Engineer: The surface this nanobody covers is a strand, with nearby loops and a bit of helix, on a DUF2577 family protein from Eubacteriales.

Target: MNFLDIIKSSILHTISSIKFVETYIGEVIEEEFLKIKLDEKLFITEDEIIKTSSFNEPIKKGTKLFMIRESGGQRFFIIDTIVDN

Starting binder: QVQLQESGGGLVQAGGSLRLSCAASERIDSFAAMGWFRQGPGKEREFAAAIVMLIDKTYYADSVKGRFTISRDNDKNTVYLQMNSLKPDDTAVYYCAAAEFIELSGVYPLESYDYWGQGTQVTVSS

The predicted pose of the binder on its target:
């Protein structure tokens, strides 16, 4: 193990111990049993989704959502919809 | 063809440690998730640990929590399983797996994983 590997490992360990709030833009791909695409490969369902009380509108397929998650957490909070253009 | 190759298995005394490695033929950050499953004598293959790449979140079976740590090194195209405080019940063939796509609720069932390694034997003696 060389010196650079040790330094990289120490930096990554330190960063991983800090809690962040992470942001995501998700796209609704199913409406009835809500399914949201976070990127091309990762999907979440209603079990991972939290809505605010003010978020009462029906969510249509293709809608973009601004979402947040605490680093290390499993639940994604919908903050608002994003209007394309 | 995606190829996964495990290494690092062997014979170890109870209380000991081993680190398993899984080298991938593609970049590991191109998978949605990678994980480790194990199959003990006469048992079904069971989940041990996984990491979901986009959110950098790790998951563990209750039986290994606190003793096993999954990690990755994207530069080396490798996922690791650090196994500490090993018990005879940890004796199994350990398989590396990767999923092209994943639902976050689906990290545990083996059906979510598309690619599998050949397995590496871990034997823990008392």
């Amino acid at each position: 193990m060389n010196f650079l590997d040790i330094i990289k490992s120490s930096i990554l360990h330190t960063i991983s111990s800090i809690k962040f709030v992470e942001t995501y833009i998700g796209e609704v791909i199913e409406e009835e049993f809500l399914k949201i695409k976070l990127d091309e490969k990762l999907f979440i369902t209603e079990d991972e989704i939290i809505k605010t009380s003010s978020f009462n509108e029906p969510i249509k397929k293709g809608t973009k959502l601004f979402m947040i998650r605490e680093s290390g957490g499993q639940r994604f909070f919908i903050i608002d919809t994003i209007v394309d253009n | 063809q995606v190829q996964l190759q495990e290494s690092g298995g062997g014979l170890v005394q109870a209380g000991g440690s081993l680190r398993l490695s899984c080298a991938a033929s593609e970049r590991i950050d191109s998978f949605a998730a990678m994980g480790w499953f194990r199959q003990g004598p006469g048992k079904e293959r069971e989940f041990a640990a996984a990491i979901v790449m986009l959110i950098d979140k790790t998951y563990y079976a209750d039986s290994v929590k606190g003793r096993f740590t999954i990690s990755r090194d994207n530069d080396k195209n490798t996922v690791y399983l650090q196994m500490n405080s090993l018990k005879p019940d940890d004796t199994a063939v350990y398989y590396c797996a990767a999923a092209e796509f994943i639902e976050l609720s689906g990290v545990y069932p083996l059906e979510s994983y598309d690619y599998w390694g050949q397995g590496t034997q871990v034997t823990v003696s008392s």

Analyst: Numbering runs sequentially along each chain, without an antibody scheme. Every structure and binding outcome here is a computer prediction, not a measurement. Binder CDR3 pairs backbone to backbone with target K41 and F43. CDR1 also meets target K41, while CDR2 reaches target Y24, L42, R69 and Q74.

Engineer: Each step edits the current lead, initially the starting binder. Evaluate E to P at position 100, L to D at 104 and S to W at 105.

Analyst: It probably underperforms by far, and no reliable pose emerges. In CDR3, binder E100 forms a salt bridge with target K41, L104 lies against target I44 and E48, and S105 grazes that same glutamate. Proline removes the bridge, while aspartate may be repelled by target E48.

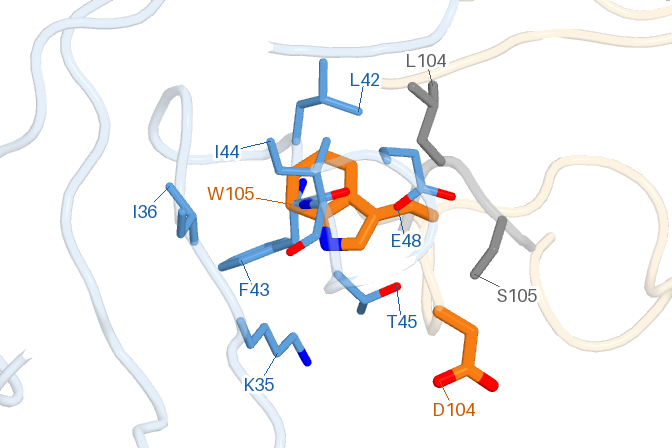
Binder L to D at 104 and S to W at 105, overlaid on the earlier pose near target I44 and E48, with old side chains gray, new ones orange and target residues blue. Here and below, any dashes link polar atoms that lie close in one sampled model; the text goes by what most predictions agree on, which may be fewer bonds.

Engineer: Do S to A at 30, E to Q at 103 and L to I at 104 improve recognition?

Analyst: No, predicted recognition worsens sharply, without a settled pose. Binder S30 bonds to target K41 through its backbone, which alanine could also do. Glutamine gives up the salt bridge to target K35, and isoleucine, branching close to the backbone, may fit poorly beside target F43 and I44.

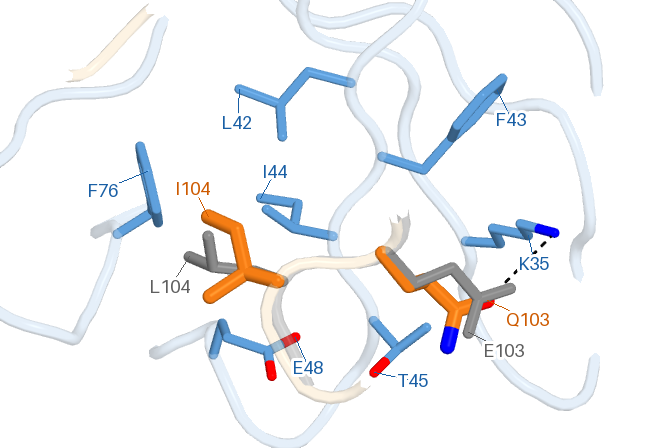
Binder L to I at 104 and E to Q at 103, near target K35, F43 and I44.

Engineer: Might S to D at 30, K to L at 57 and E to T at 103 make binding poorer?

Analyst: No, it should bind better, and it becomes the current lead. Binder D30 keeps the backbone bond to target K41. L57 stays along target G72 to Q74, minus lysine's hydrogen bond. T103 leaves target K35 for F43, and binder L104 gains target L42 and F76. Both salt bridges to the target's lysines disappear, so closer nonpolar packing may matter more than those exposed charges.

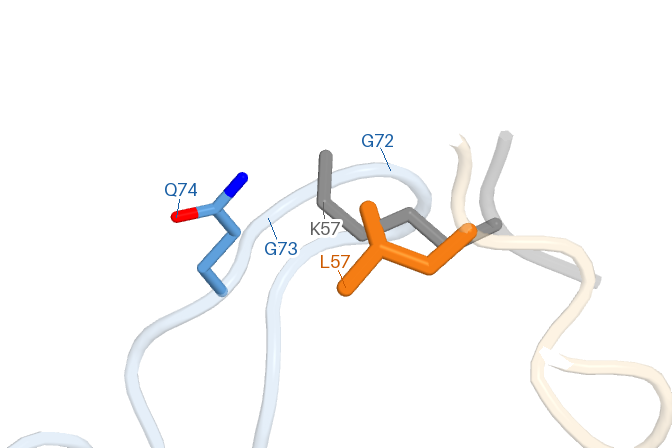
Binder K to L at 57, beside target G72, G73 and Q74.

Engineer: Do I to M at 55, L to Y at 57 and T to I at 103 make it a weaker binder?

Analyst: Yes, much weaker in the prediction. Binder M55 keeps target Y24 and L42 but loses R69, backbone bond included. Y57 leaves the target's glycine loop to hydrogen-bond with Y24 and R69, and I103 adds target K35 and T45. The new contacts apparently cannot make up for a rearranged CDR2.

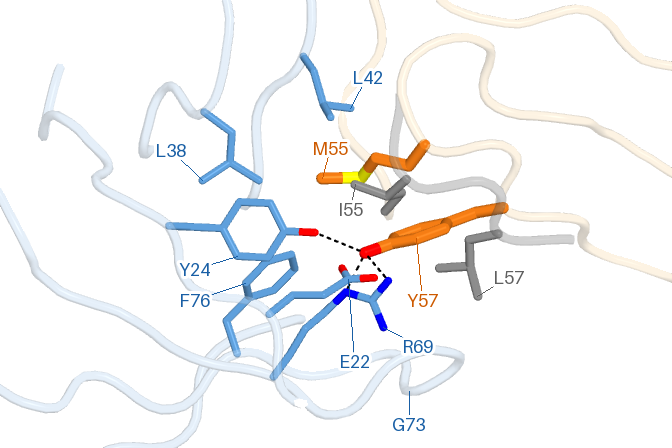
Binder I to M at 55 and L to Y at 57, near target Y24, L42 and R69.

Engineer: Would it bind better or worse after I to P at 55 and E to S at 100?

Analyst: Far worse, by prediction, with no dependable placement. Binder E100 only brushes target K41 in the current lead, so I suspect the proline. It restricts the backbone where binder I55 bonds to target R69, and offers less side chain to target Y24 and L42.

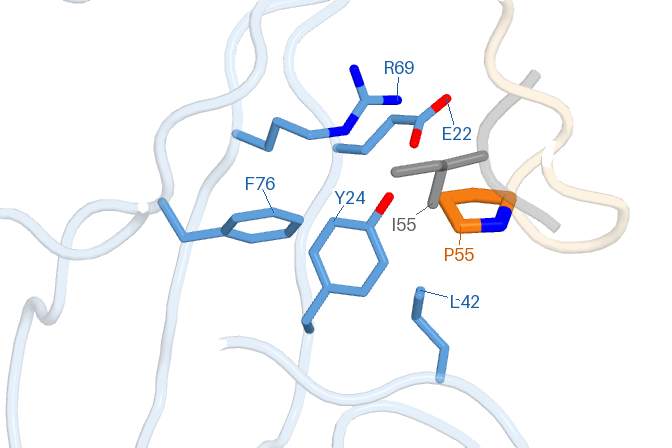
Binder I to P at 55, near target Y24, L42 and R69.

Engineer: How does binding shift with V to Y at 52, L to Y at 54 and F to K at 101?

Analyst: Predicted binding shifts steeply downward, and the pose is uncertain. Binder V52 and L54 both rest on target L42, where two tyrosines may be too bulky. Binder F101 lies along target E40 and K41, so a lysine there could meet repulsion as well as attraction.

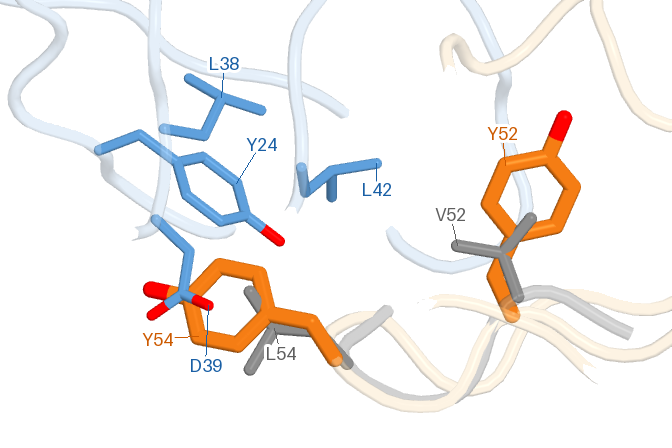
Binder L to Y at 54 and V to Y at 52, around target D39 and L42.

Engineer: Evaluate F to P at 101 and S to D at 105.

Analyst: It probably falls far short of the current lead, with no convincing pose. Proline may distort the backbone just before binder I102 pairs with target K41 and F43. Binder S105 has a backbone bond to target E48, an unwelcoming neighbour for aspartate.

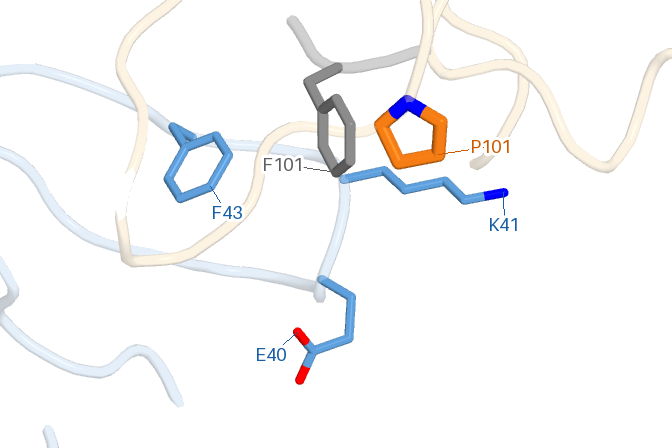
Binder F to P at 101, overlaid on the earlier pose near target E40, K41 and F43.

Engineer: Do I to L at 55, T to L at 58 and S to Y at 105 improve recognition?

Analyst: No, modelled recognition worsens. Binder L55 retains target L42 and R69 but swaps Y24 for F76. Position 58 loses its faint touch on target Q74. Binder Y105 leans on target D47 and E48 without serine's backbone bond. Binder V52 and L104 also release target L42, suggesting looser central packing.

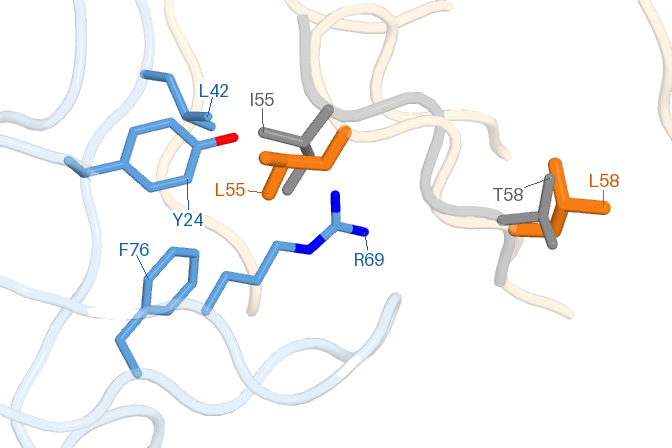
Binder I to L at 55 and T to L at 58, with target Y24, L42, R69 and F76.

Engineer: Might I to F at 55, L to Y at 57 and I to Q at 102 bind more poorly?

Analyst: Yes, much poorer binding is expected, and the binder finds no firm position. Two aromatics may crowd CDR2 near target Y24, R69 and G73. Glutamine could in principle keep binder I102's backbone bonds to target K41 and F43, though it favors an extended strand less.

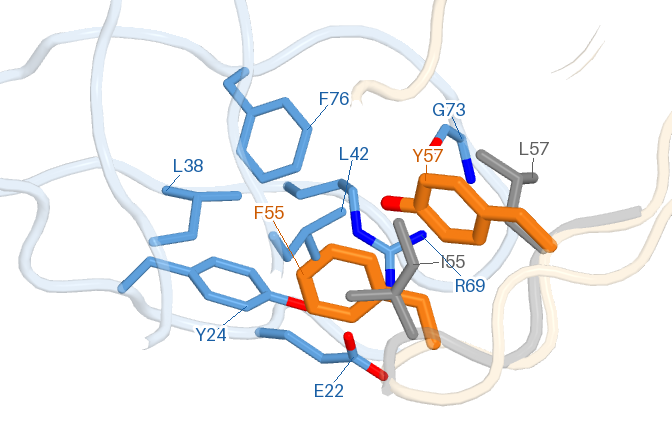
Binder I to F at 55 and L to Y at 57, overlaid on the earlier pose near target Y24, R69 and G73.

Engineer: Do F to L at 31, A to G at 32 and F to Q at 101 weaken it?

Analyst: It is predicted to be stronger, in fact, and becomes the current lead. In CDR1, binder L31 begins to graze target K41, while position 32 eases off it. Binder Q101 hydrogen-bonds to the backbone of target E40, which phenylalanine's ring cannot do, and lies against target K41 and F43. That bond is a plausible contributor, though the edits arrive together.

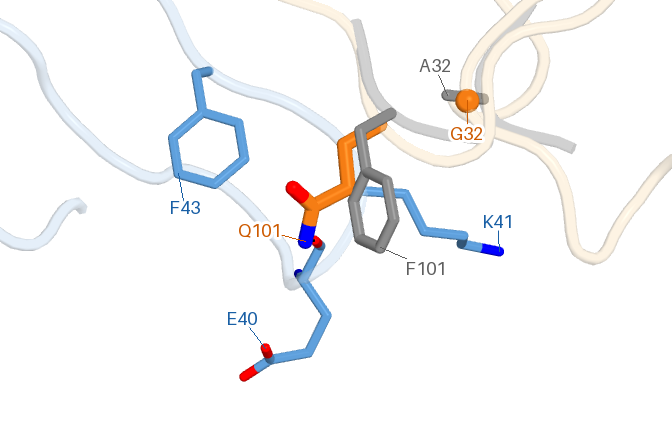
Binder F to Q at 101 and A to G at 32, beside target E40, K41 and F43.

Engineer: Better or worse after G to Q at 32, L to Y at 54 and T to I at 103?

Analyst: Much worse, the model suggests. Binder Q32 gains a hydrogen bond to target D39, Y54 adds target Y24, and I103 trades target F43 and I44 for K35. But binder Q101 loses its bond to target E40, and Y59 its bond to target Q74. The added bulk may displace the loops.

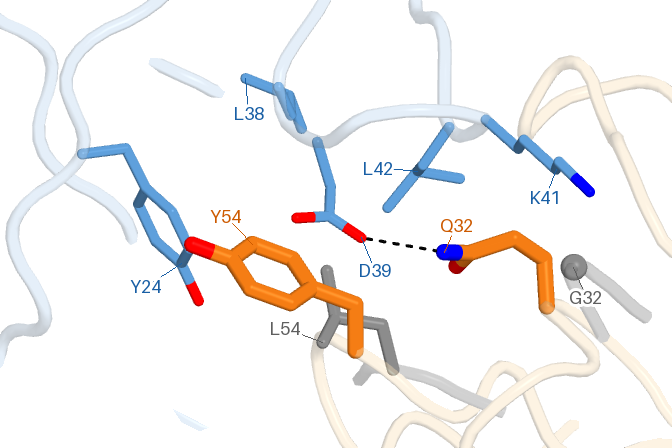
Binder L to Y at 54 and G to Q at 32, near target Y24, D39, K41 and L42.

Engineer: How does binding shift with E to D at 100 and G to E at 106?

Analyst: It shifts upward in the prediction, making this the current lead. Direct contacts don't explain it: position 100 still only skims target K41, and 106 still has no lasting contact. Binder L104 regains target F76 and S105 reaches target D47, so CDR3 may settle differently.

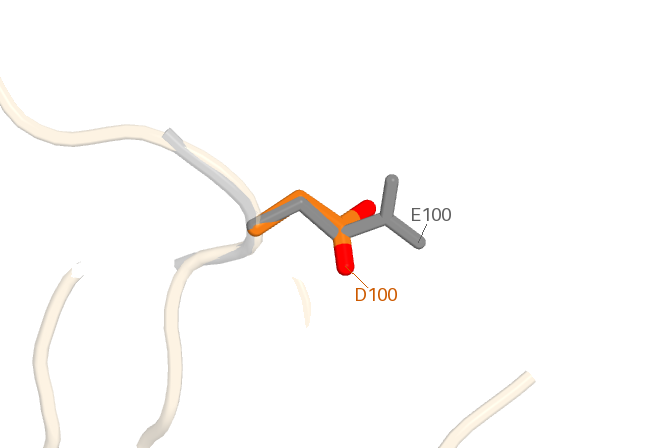
Binder E to D at 100, with no target residue close enough to draw.

Engineer: Evaluate G to D at 32 and D to E at 100.

Analyst: It probably underperforms badly. Binder D32 presses against target K41 and L42, E100 remains peripheral, and S105 loses target D47. Earlier leads tolerate E100, so I suspect the aspartate, whose charge may sit poorly against the target's leucine.

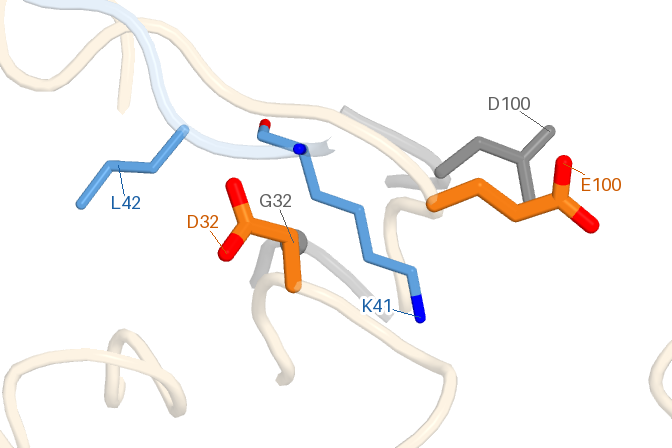
Binder G to D at 32 and D to E at 100, with target K41 and L42.

Engineer: Do I to D at 102, L to P at 104 and S to M at 105 improve recognition?

Analyst: No, computed recognition drops heavily, leaving no credible pose. Binder I102 and L104 supply the backbone pairing with target K41 and F43. Proline lacks the amide hydrogen such pairing uses, and aspartate suits strands poorly. Methionine also lacks serine's hydroxyl for bonding to target T45.

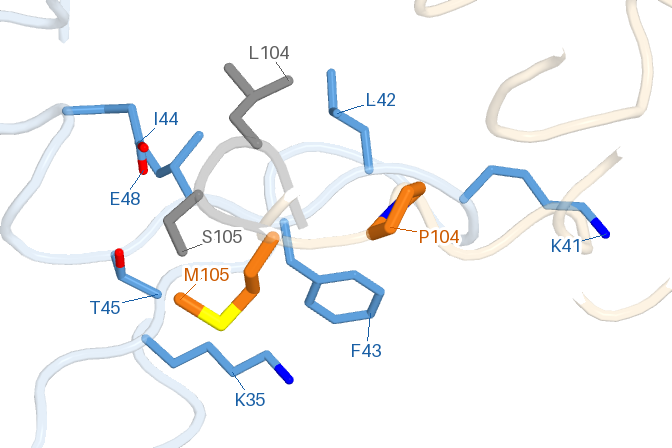
Binder L to P at 104 and S to M at 105, overlaid on the earlier pose near target F43, T45 and E48.

Engineer: Might L to F at 54, L to E at 104 and S to E at 105 bind more poorly?

Analyst: Yes, far poorer binding is expected, although binder F54 adds target Y24 and L38. Binder E104 keeps the backbone pairing but loses target L42 and F76. E105 gives up serine's hydrogen bonds and brings its charge close to target E48. Lost nonpolar contact and repulsion are both likely costs.

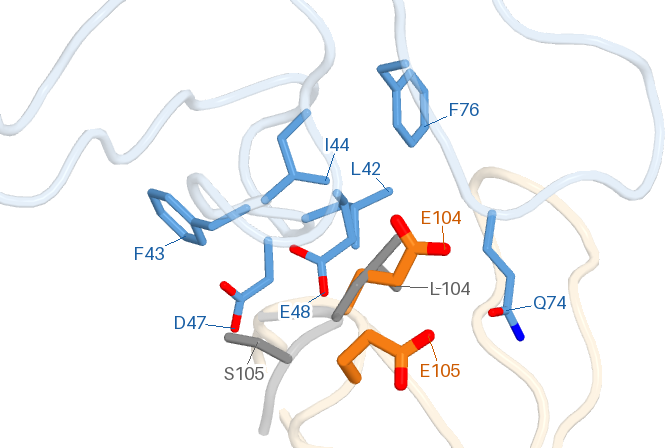
Binder L to E at 104 and S to E at 105, near target L42, E48 and F76.

Engineer: Do I to E at 55 and D to V at 100 make it weaker?

Analyst: Yes, a weaker binder is predicted. Position 100 stays marginal to target K41. Binder E55 forms a salt bridge with target R69 and hydrogen bonds to target S71 and G72, but abandons target Y24 and L42 and approaches the acidic E22. Those polar gains seem not to repay the lost packing.

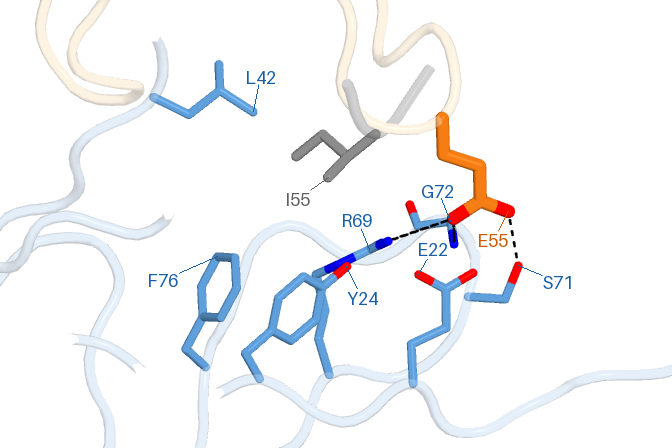
Binder I to E at 55, among target E22, Y24, R69 and S71.

Engineer: Better or worse after G to L at 32 and L to A at 57?

Analyst: Far worse, going by the model, with no stable placement. Leucine may crowd target K41, which binder G32 hardly reaches, while alanine is probably too short to cover target Q74 as binder L57 does.

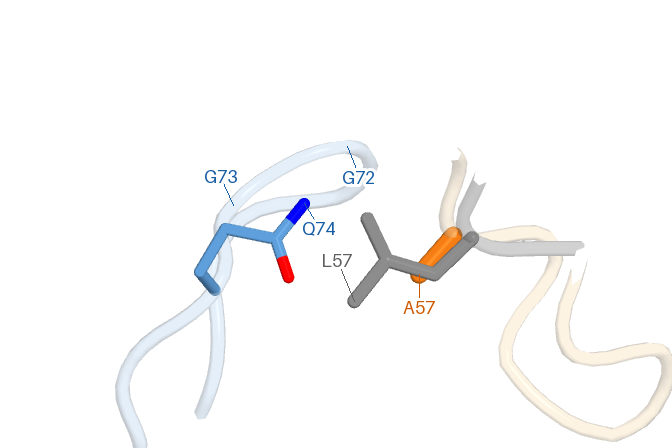
Binder L to A at 57, beside target G72, G73 and Q74.

Engineer: How does binding shift with G to W at 32, Y to R at 59 and L to V at 104?

Analyst: Expected binding shifts strongly downward. Binder W32 has no sustained target contact. R59 keeps the hydrogen bond to target Q74 but loses the ring's packing. V104 preserves the backbone pairing yet seems too short for target L42 and F76. Binder Q101's bond to target E40 also goes.

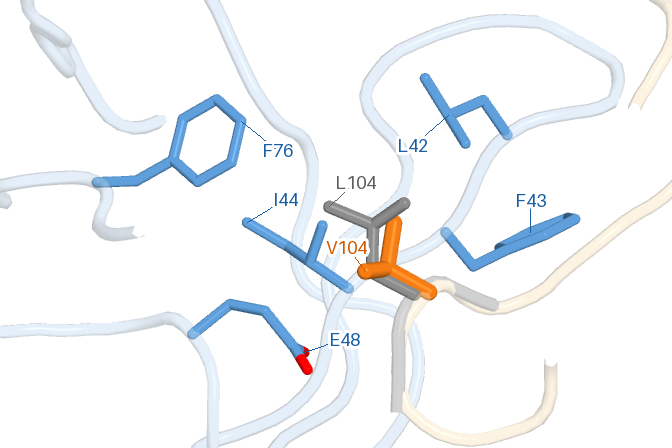
Binder L to V at 104, with target L42, I44, E48 and F76.

Engineer: Which design comes out best overall?

Analyst: The one combining the three retained steps, with binder D30, L31, G32, L57, D100, Q101, T103 and E106. It is predicted to bind far better than the start, with moderate confidence in its interface.

Final binder: QVQLQESGGGLVQAGGSLRLSCAASERIDDLGAMGWFRQGPGKEREFAAAIVMLIDLTYYADSVKGRFTISRDNDKNTVYLQMNSLKPDDTAVYYCAAADQITLSEVYPLESYDYWGQGTQVTVSS

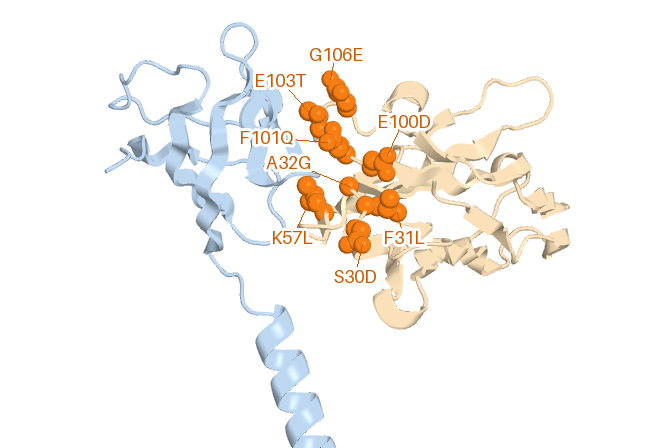
The final complex, with the target pale blue, the binder pale orange and side chains differing from the start as orange spheres.

Engineer: What does this target want from a binder?

Analyst: No edit is tested alone, so individual preferences are inferences. The predictions favor a CDR3 strand in which binder I102 and L104 pair with the backbone of target K41 and F43, with leucine at 104 reaching target L42, I44 and F76. Around it, they favor glutamine at 101 for target E40's backbone, threonine at 103 against target F43, and a small hydrogen-bonding serine at 105 by target T45 and E48.

In CDR2, they favor aliphatic L54 and I55 over target L42, with I55 also holding target Y24 and R69, and binder L57 and Y59 against target Q74. In CDR1, they favor a backbone bond from 30 to target K41 and a tiny residue at 32.

They disfavor proline in the contacting loops, acids at binder 104 or 105 near target E48, extra bulk at 32 or 54, and trading nonpolar packing for a salt bridge.